# Designing an antibody Fv against a Cupriavidus DUF2188 protein

The target is a DUF2188 domain-containing protein from Cupriavidus.

Target sequence: MASKNIHVVPTYNGWAVQLEGGSGNEQRFTCQQHAIATGTEKAKRAKVELLIHGRDGQIHERNSFGQDTPDVQG

Starting heavy (HC) and light (LC) chains, each numbered sequentially: VH: EVKLEESGGGLVQPGRSMKLSCVASGFDFKDHAMNWVRQSPEKGLEWIAQITITLVGGETYYSDSVKGRFTISRDDSKSSVYLQMKNLRSEDMGIYYCTWFPRGDKNWGQGTSVTVSS VL: DVVMTQTPLSLPVSLGDQASISCRSSQSLEDDDDPIYVHWYLQKPGQSPKLLIHRVSNRASGVPDRFSGSGSGTDFTLKISRVEAEDLGVYFCSQHSFLERTFGGGTKLELK

Predicted structure:
Amino acid sequence: MASKNIHVVPTYNGWAVQLEGGSGNEQRFTCQQHAIATGTEKAKRAKVELLIHGRDGQIHERNSFGQDTPDVQG
Amino acid sequence: EVKLEESGGGLVQPGRSMKLSCVASGFDFKDHAMNWVRQSPEKGLEWIAQITITLVGGETYYSDSVKGRFTISRDDSKSSVYLQMKNLRSEDMGIYYCTWFPRGDKNWGQGTSVTVSS
Amino acid sequence: DVVMTQTPLSLPVSLGDQASISCRSSQSLEDDDDPIYVHWYLQKPGQSPKLLIHRVSNRASGVPDRFSGSGSGTDFTLKISRVEAEDLGVYFCSQHSFLERTFGGGTKLELK
């Protein structure tokens, strides 16, 4: 079962919550806090990571929910 | 160490096309958005284009000055980013840099020069 | 788009002087909990720009502590506590608080 991580990304006019892999089915938001709240809820339900991008397009924060992944160190 | 190496510049006539390349090493290229920025005496530093990481769709963004004429792309297997420039104008001449935004390492290449002249 | 206005355009100094460079944005770069994406670069003759300060006040790796950045809203400042010869060159600010990045016009730090 391949659960995909959730991303909060900047857009021209705000933010979006997307599945990893660019499915094209995204939710748009005007502020990052609302996108983070929605992305957090989705990541918790799917027990995946939430990756939060800054306005520069780089990943600034990575939050894990419901998984213990010690073997991903390295 | 981080290295970014641009290539593909040179002399080109107005209206013609040119493709720039940038090869990166020393960091995990696929995890970073990549940008092109150009520098000219007339306009200074000018952001041109960005391509996001492939994991979120590899979306592309362009400045208004080049939208419709330039295309940014990436090949993560070669740690490379490209800029296809079509219908070049004299206003496009300058030094083109590929860039990324690391937390304290080198984030600009040495640049490749583009001269648009007849 | 956001205009970044740098002052002064030229800053003549003696070695050992304190230097201060201002960058003003045409609109506020503040956003709720997000960092302010104002960066400072130094470009020496014949070289590409190099990052000095990112996100207003964070020094890049290897940058001496005589460099400091500050600011909020529309007003941002780079300070050099004691200018050394290797600090001479052109300083640029930039903002990336919007996807369309914009740069200041540059400030040339040069000897009197």

Nothing here is measured: every structure and every effect on binding is a model's prediction.

## HC 56 and LC 37

Design 1 combines HC V56A with LC Y37F/S97D, and as a result predicted affinity falls below that of the starting reference. In the reference, HC V56 rests on target H7, V9 and H53, the LC Y37 hydroxyl hydrogen-bonds to the backbone of target R55, and the LC S97 backbone also bonds to that arginine. The variant cannot be placed reliably, and the loss cannot be assigned to one substitution.

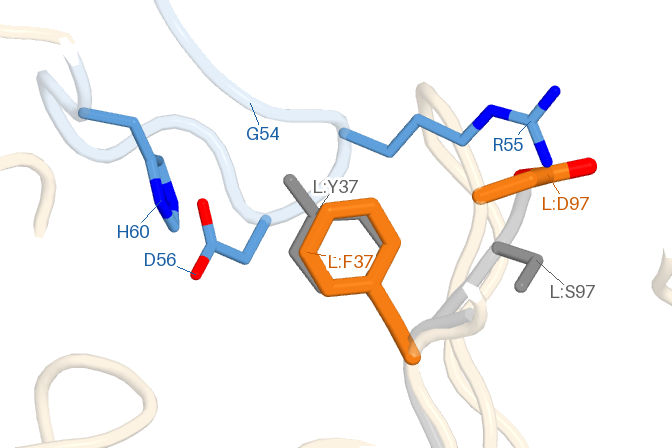
LC Y37F/S97D overlaid on the reference pose, with old side chains gray, new ones orange and target G54, R55, D56 and H60 blue. Throughout, dashed lines are the polar contacts of just the one model drawn; the text follows the consensus of the predictions, so the two can differ.

Design 2 tests LC Y37F alone, and the model says it weakens the interface. The tyrosine lies against target G54, R55, D56 and H60. Phenylalanine keeps the ring but lacks the hydroxyl, so the bond to the target R55 backbone probably matters, although no dependable pose confirms this.

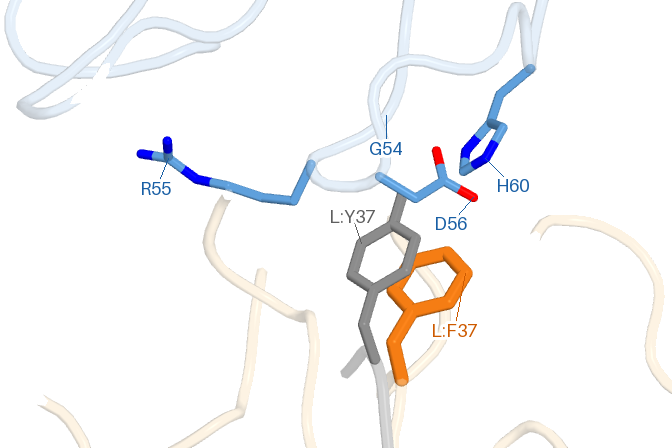
LC Y37F beside target G54, R55, D56 and H60.

Design 3, the HC V56Y variant, is a weaker predicted binder than the reference. Its placement is uncertain, but a tyrosine may be too large for the space valine fills against target H7, V9 and H53. The starting design remains the reference.

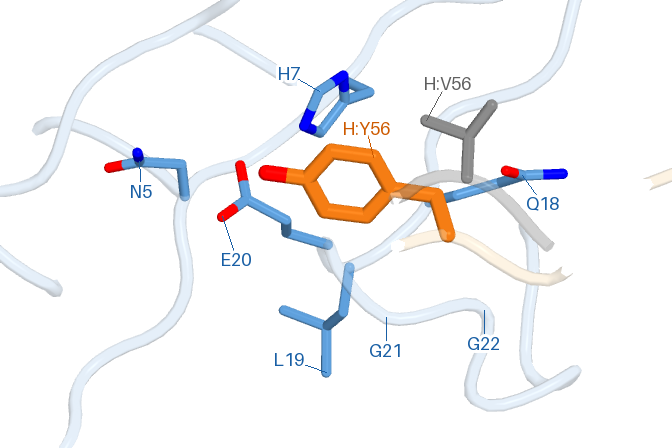
HC V56Y overlaid on the reference pose, near target N5, H7 and Q18 through G22.

## HC CDR2 and the CDR1 loops

Design 4 makes HC I53L/L55M and LC D31Y, and the result is a gain in predicted affinity. HC L53 keeps the contact with target H53 and adds I59. HC M55 reaches target H7 while retaining E20 and the backbone bond to G21. LC Y31 gives up a salt bridge to target R55 but still lies against it, and bonds to the target T30 backbone.

Elsewhere, HC E59 no longer sits near the like charge of target E26, and LC H96 eases off target D56. Broader packing plausibly helps, though no substitution is isolated. This design becomes the reference.

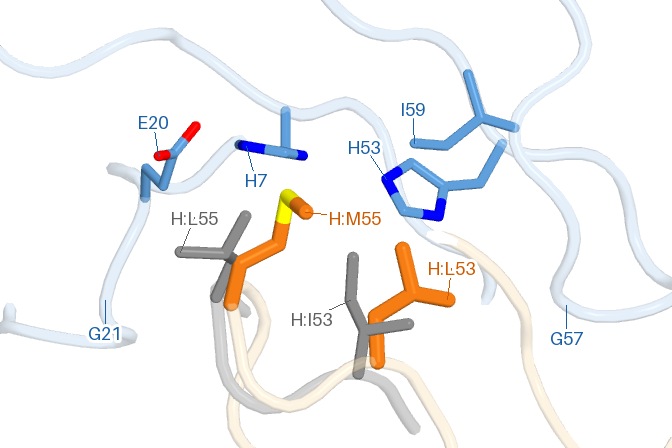
HC I53L/L55M among target H7, E20, G21, H53, G57 and I59.

Design 5 introduces LC D33H/D34W, which the model says greatly weakens the interface. In the reference, LC D33 grazes target Q33, while LC D34 touches target Q32 and forms a salt bridge with R55. No reliable pose emerges. Lost negative charge near the arginine and added bulk are both possible causes.

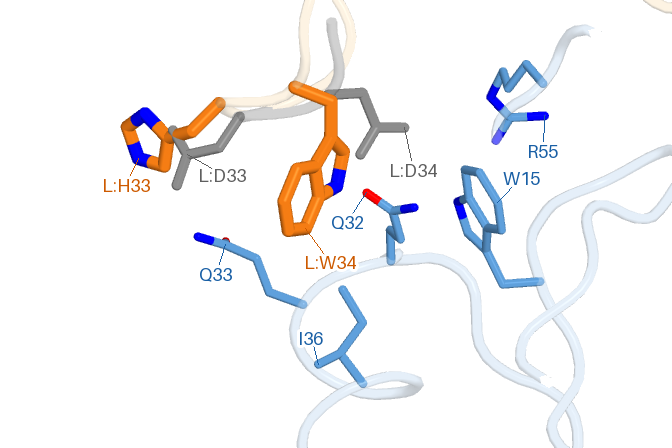
LC D33H/D34W overlaid on the reference pose, near target W15, Q32, Q33, I36 and R55.

Design 6, carrying HC D31L and LC Y37F, is expected to bind more weakly than the reference. HC D31 only brushes target Q58 and I59, and the new contacts cannot be determined. The outcome agrees with LC Y37F alone, so it says little about the leucine.

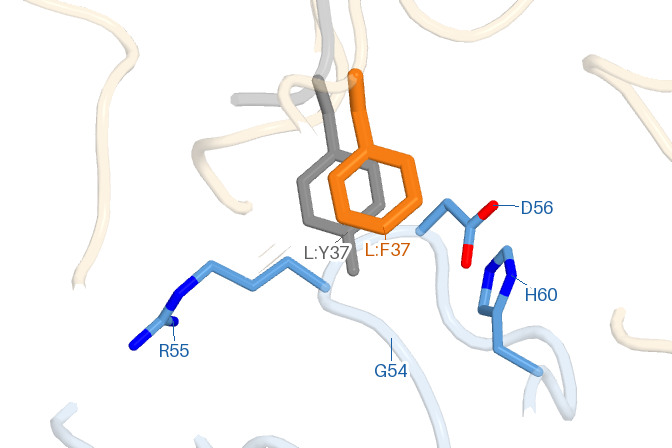
LC Y37F with target G54, R55, D56 and H60.

Design 7 pairs HC M55A with LC D34E, and predicted affinity is neither gained nor lost. Alanine loses target H7 but keeps E20 and the backbone bond to G21. Glutamate keeps the salt bridge to target R55, bonds to its backbone and lies against target W15. HC V56 loses a backbone bond to target Q18, while LC H96 regains target D56. Gains and losses may cancel, and neither substitution is kept.

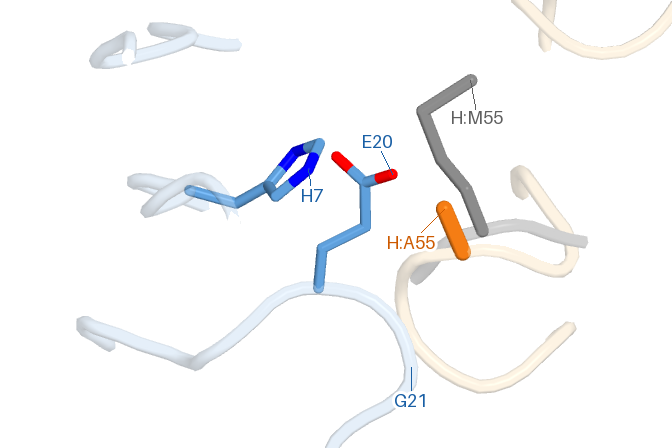
HC M55A beside target H7, E20 and G21.

## The CDR3 loops and the target's R55 loop

Design 8 makes LC H96M, and the model says it strengthens the interface. Histidine only skims target R55 and D56, whereas methionine settles against D56. LC D34 also gains contact with target W15. A flexible, nonpolar side chain may fit this loop better than the ring does. The substitution is carried forward.

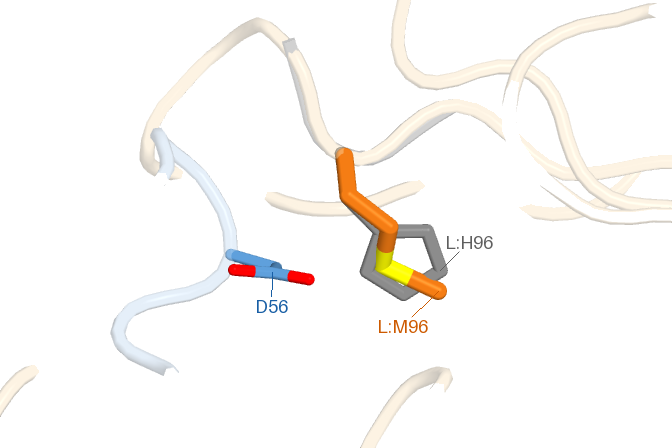
LC H96M next to target D56.

Design 9, with HC R103E and LC D34E, is a stronger predicted binder than the reference. By now LC D34 engages only target W15, through packing and a hydrogen bond. The longer glutamate gives up that bond but spans target W15, Q32 and R55, restoring the salt bridge. HC 103 makes no lasting contact either way. Glutamate's reach is the visible explanation, but the charge reversal could act at a distance. Both substitutions join the reference.

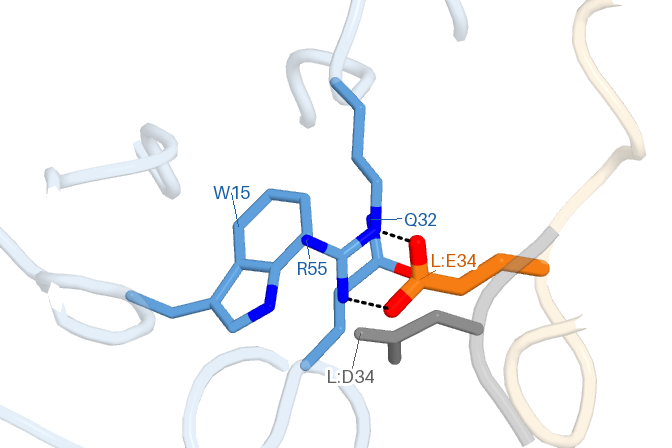
LC D34E among target W15, Q32 and R55.

Design 10 makes HC A33M, and as a result predicted affinity is lost. Both residues touch target G57 and bond through their backbone to target Q58, but HC Q50 loses its hydrogen bond to the target D56 backbone. The larger side chain seems to disturb its surroundings while adding nothing.

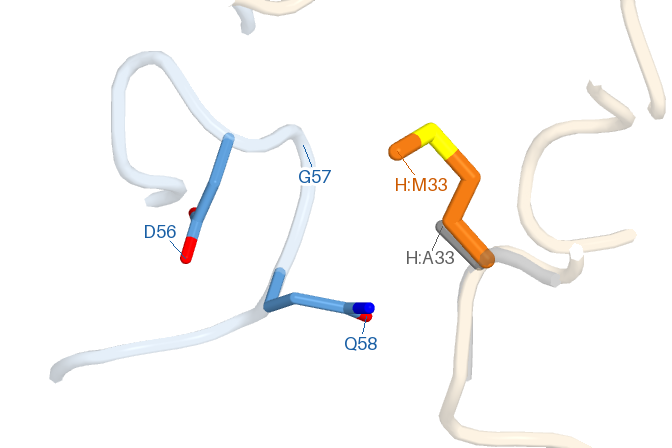
HC A33M beside target D56, G57 and Q58.

Design 11 joins HC F101G to LC S97M, and the model says the interface is much weaker. HC 101 loses its backbone bond to target Q58, although LC M97 gains one to target R55. LC Y31 also comes away from target R55, and LC Y37 from target G54 and D56. Glycine's flexibility or methionine's bulk could loosen the hold on this loop.

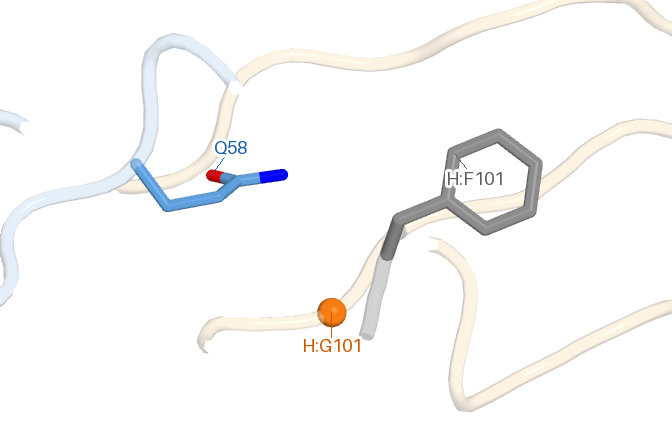
HC F101G near target Q58.

## HC 31 and the CDR2 and CDR3 loops

Design 12, the HC D31E/P102A variant, is predicted to bind about as well as the reference. HC E31 reaches a salt bridge with target R62, while HC A102 loses proline's faint contact with target D56. The HC W100 backbone gains a bond to target Q58, but HC E103 approaches the like charge of target D56. These effects may offset each other, and the reference stands.

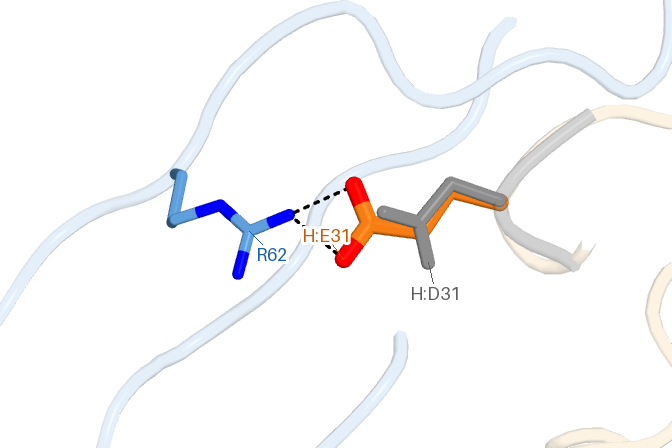
HC D31E with target R62.

Design 13 combines HC D31E/K106S with LC R101F, and predicted affinity drops as a result. The salt bridge to target R62 appears again, and HC 106 has no stable contact before or after. Phenylalanine cannot make the hydrogen bond that LC R101 donates to the target R55 backbone. That loss is the likeliest cause, though it is not tested alone.

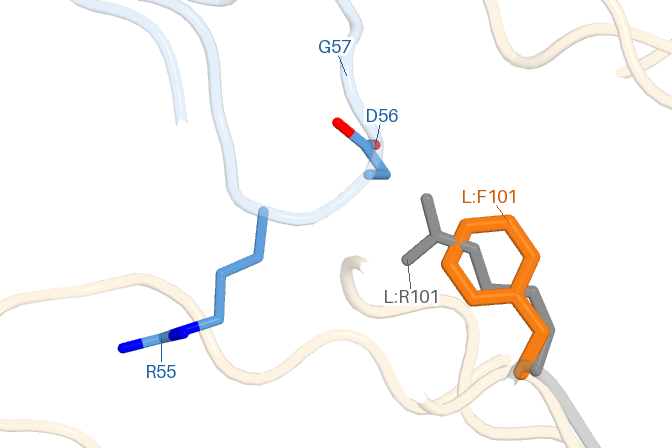
LC R101F beside target R55, D56 and G57.

Design 14 makes HC D31M/V56L and LC R55K, a set the model says weakens the interface. HC M31 gains packing against target I59, and LC K55 just reaches target H60. HC L56 keeps target H7 and meets E20, but loses V9, H53 and the backbone bond to Q18. HC L53 and M55 lose target I59 and H7, respectively, suggesting that leucine at HC 56 unsettles the loop.

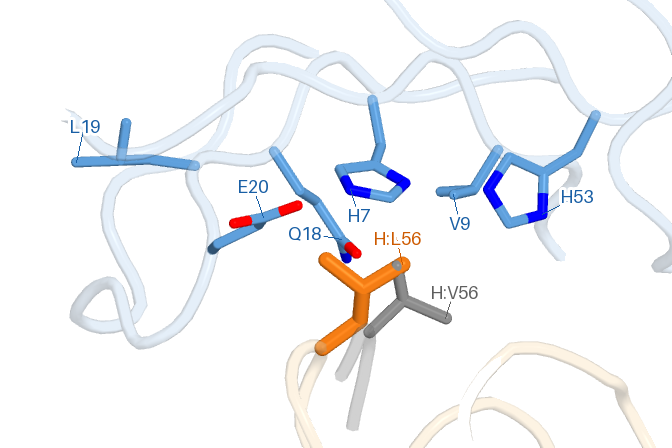
HC V56L among target H7, V9, Q18, L19, E20 and H53.

Design 15, the LC M96I variant, is computed to be an equivalent binder to the reference. Isoleucine sits against target R55 and D56, which methionine now touches only lightly. However, LC R101 loses its bond to the target R55 backbone, and LC L99 moves from target Y12 to P10. The trade appears even, and methionine stays.

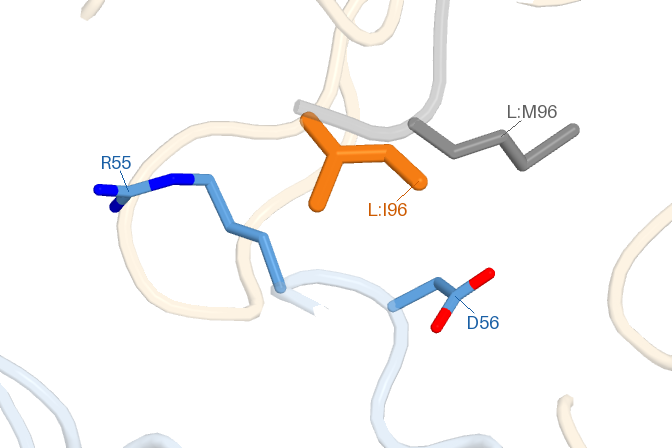
LC M96I next to target R55 and D56.

## HC 53 and the target's strands

Design 16 makes HC D31T/L53M/V56Y, and the result is a large loss of predicted affinity. In the reference, HC D31 is peripheral, while HC L53 and V56 together cover target H7, V9, H53 and I59. The variant has no trustworthy pose. HC V56Y is unfavorable alone and probably contributes, but the other substitutions may add to the loss.

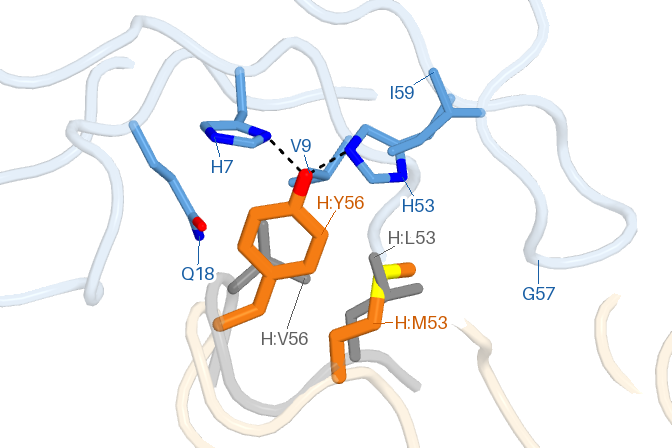
HC L53M/V56Y near target H7, V9, Q18, H53, G57 and I59.

Design 17 pairs HC L53F with LC P35L, and the model says this sharply weakens the interface. Phenylalanine keeps target H53 but loses I59, and the binder shifts. LC L35 gains a backbone bond to target R55, LC D33 engages target W15 and R55, and LC D32 bonds to the target Q32 backbone. Meanwhile HC A33 and Q50 lose their bonds to target Q58 and D56, and HC V56 leaves target H53. Either substitution could drive the shift, and the LC gains apparently cannot repay the HC losses.

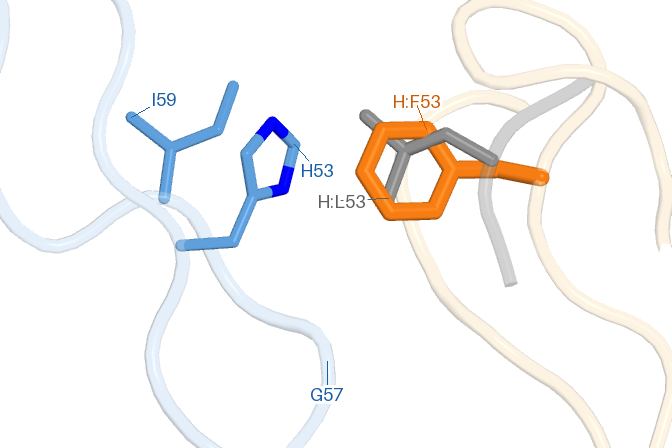
HC L53F beside target H53, G57 and I59.

## The whole interface

The best overall is design 9, which carries HC I53L/L55M/R103E and LC D31Y/D34E/H96M. It is predicted to bind far better than the start, with moderate confidence in the modelled interface.

Final sequences: VH: EVKLEESGGGLVQPGRSMKLSCVASGFDFKDHAMNWVRQSPEKGLEWIAQITLTMVGGETYYSDSVKGRFTISRDDSKSSVYLQMKNLRSEDMGIYYCTWFPEGDKNWGQGTSVTVSS VL: DVVMTQTPLSLPVSLGDQASISCRSSQSLEYDDEPIYVHWYLQKPGQSPKLLIHRVSNRASGVPDRFSGSGSGTDFTLKISRVEAEDLGVYFCSQMSFLERTFGGGTKLELK

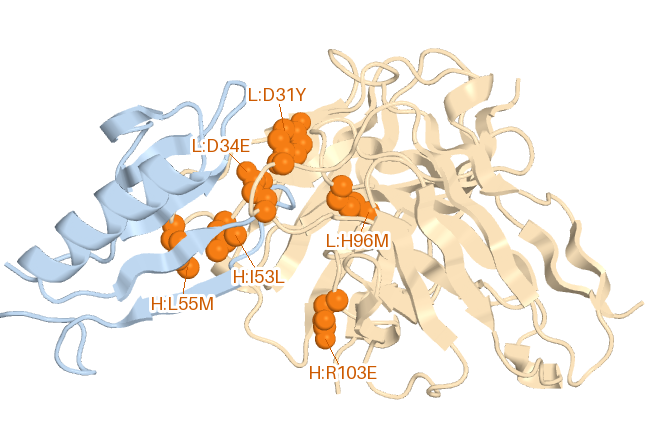
The final complex, with the target pale blue, the binder pale orange and side chains that differ from the start as orange spheres.

The predictions favor a binder that holds the target loop from G54 to Q58 through hydrogen bonds, many involving backbone. Tyrosine at LC 37 and arginine at LC 101 bond to the target R55 backbone, glutamine at HC 50 bonds to that of D56, and a small alanine at HC 33 fits against target G57 and Q58. Around these, the favored design has glutamate at LC 34 pairing with target R55, tyrosine at LC 31 lying against it, and a nonpolar residue at LC 96, where methionine and isoleucine do about equally well.

On the target surface formed by H7, V9, H53 and I59, the predictions favor aliphatic side chains of the right size: valine at HC 56, with leucine at HC 53 and methionine at HC 55, the latter two supported only as part of a group. Every design that replaces HC V56 fares worse.

The clearest things to avoid are removing the LC Y37 hydroxyl and adding bulk at HC 33 or HC 56. Combined substitutions also caution against aromatic residues at HC 53, LC 34 or LC 101, and against glycine at HC 101. A peripheral salt bridge to target R62 brings no net predicted gain in the designs that make it.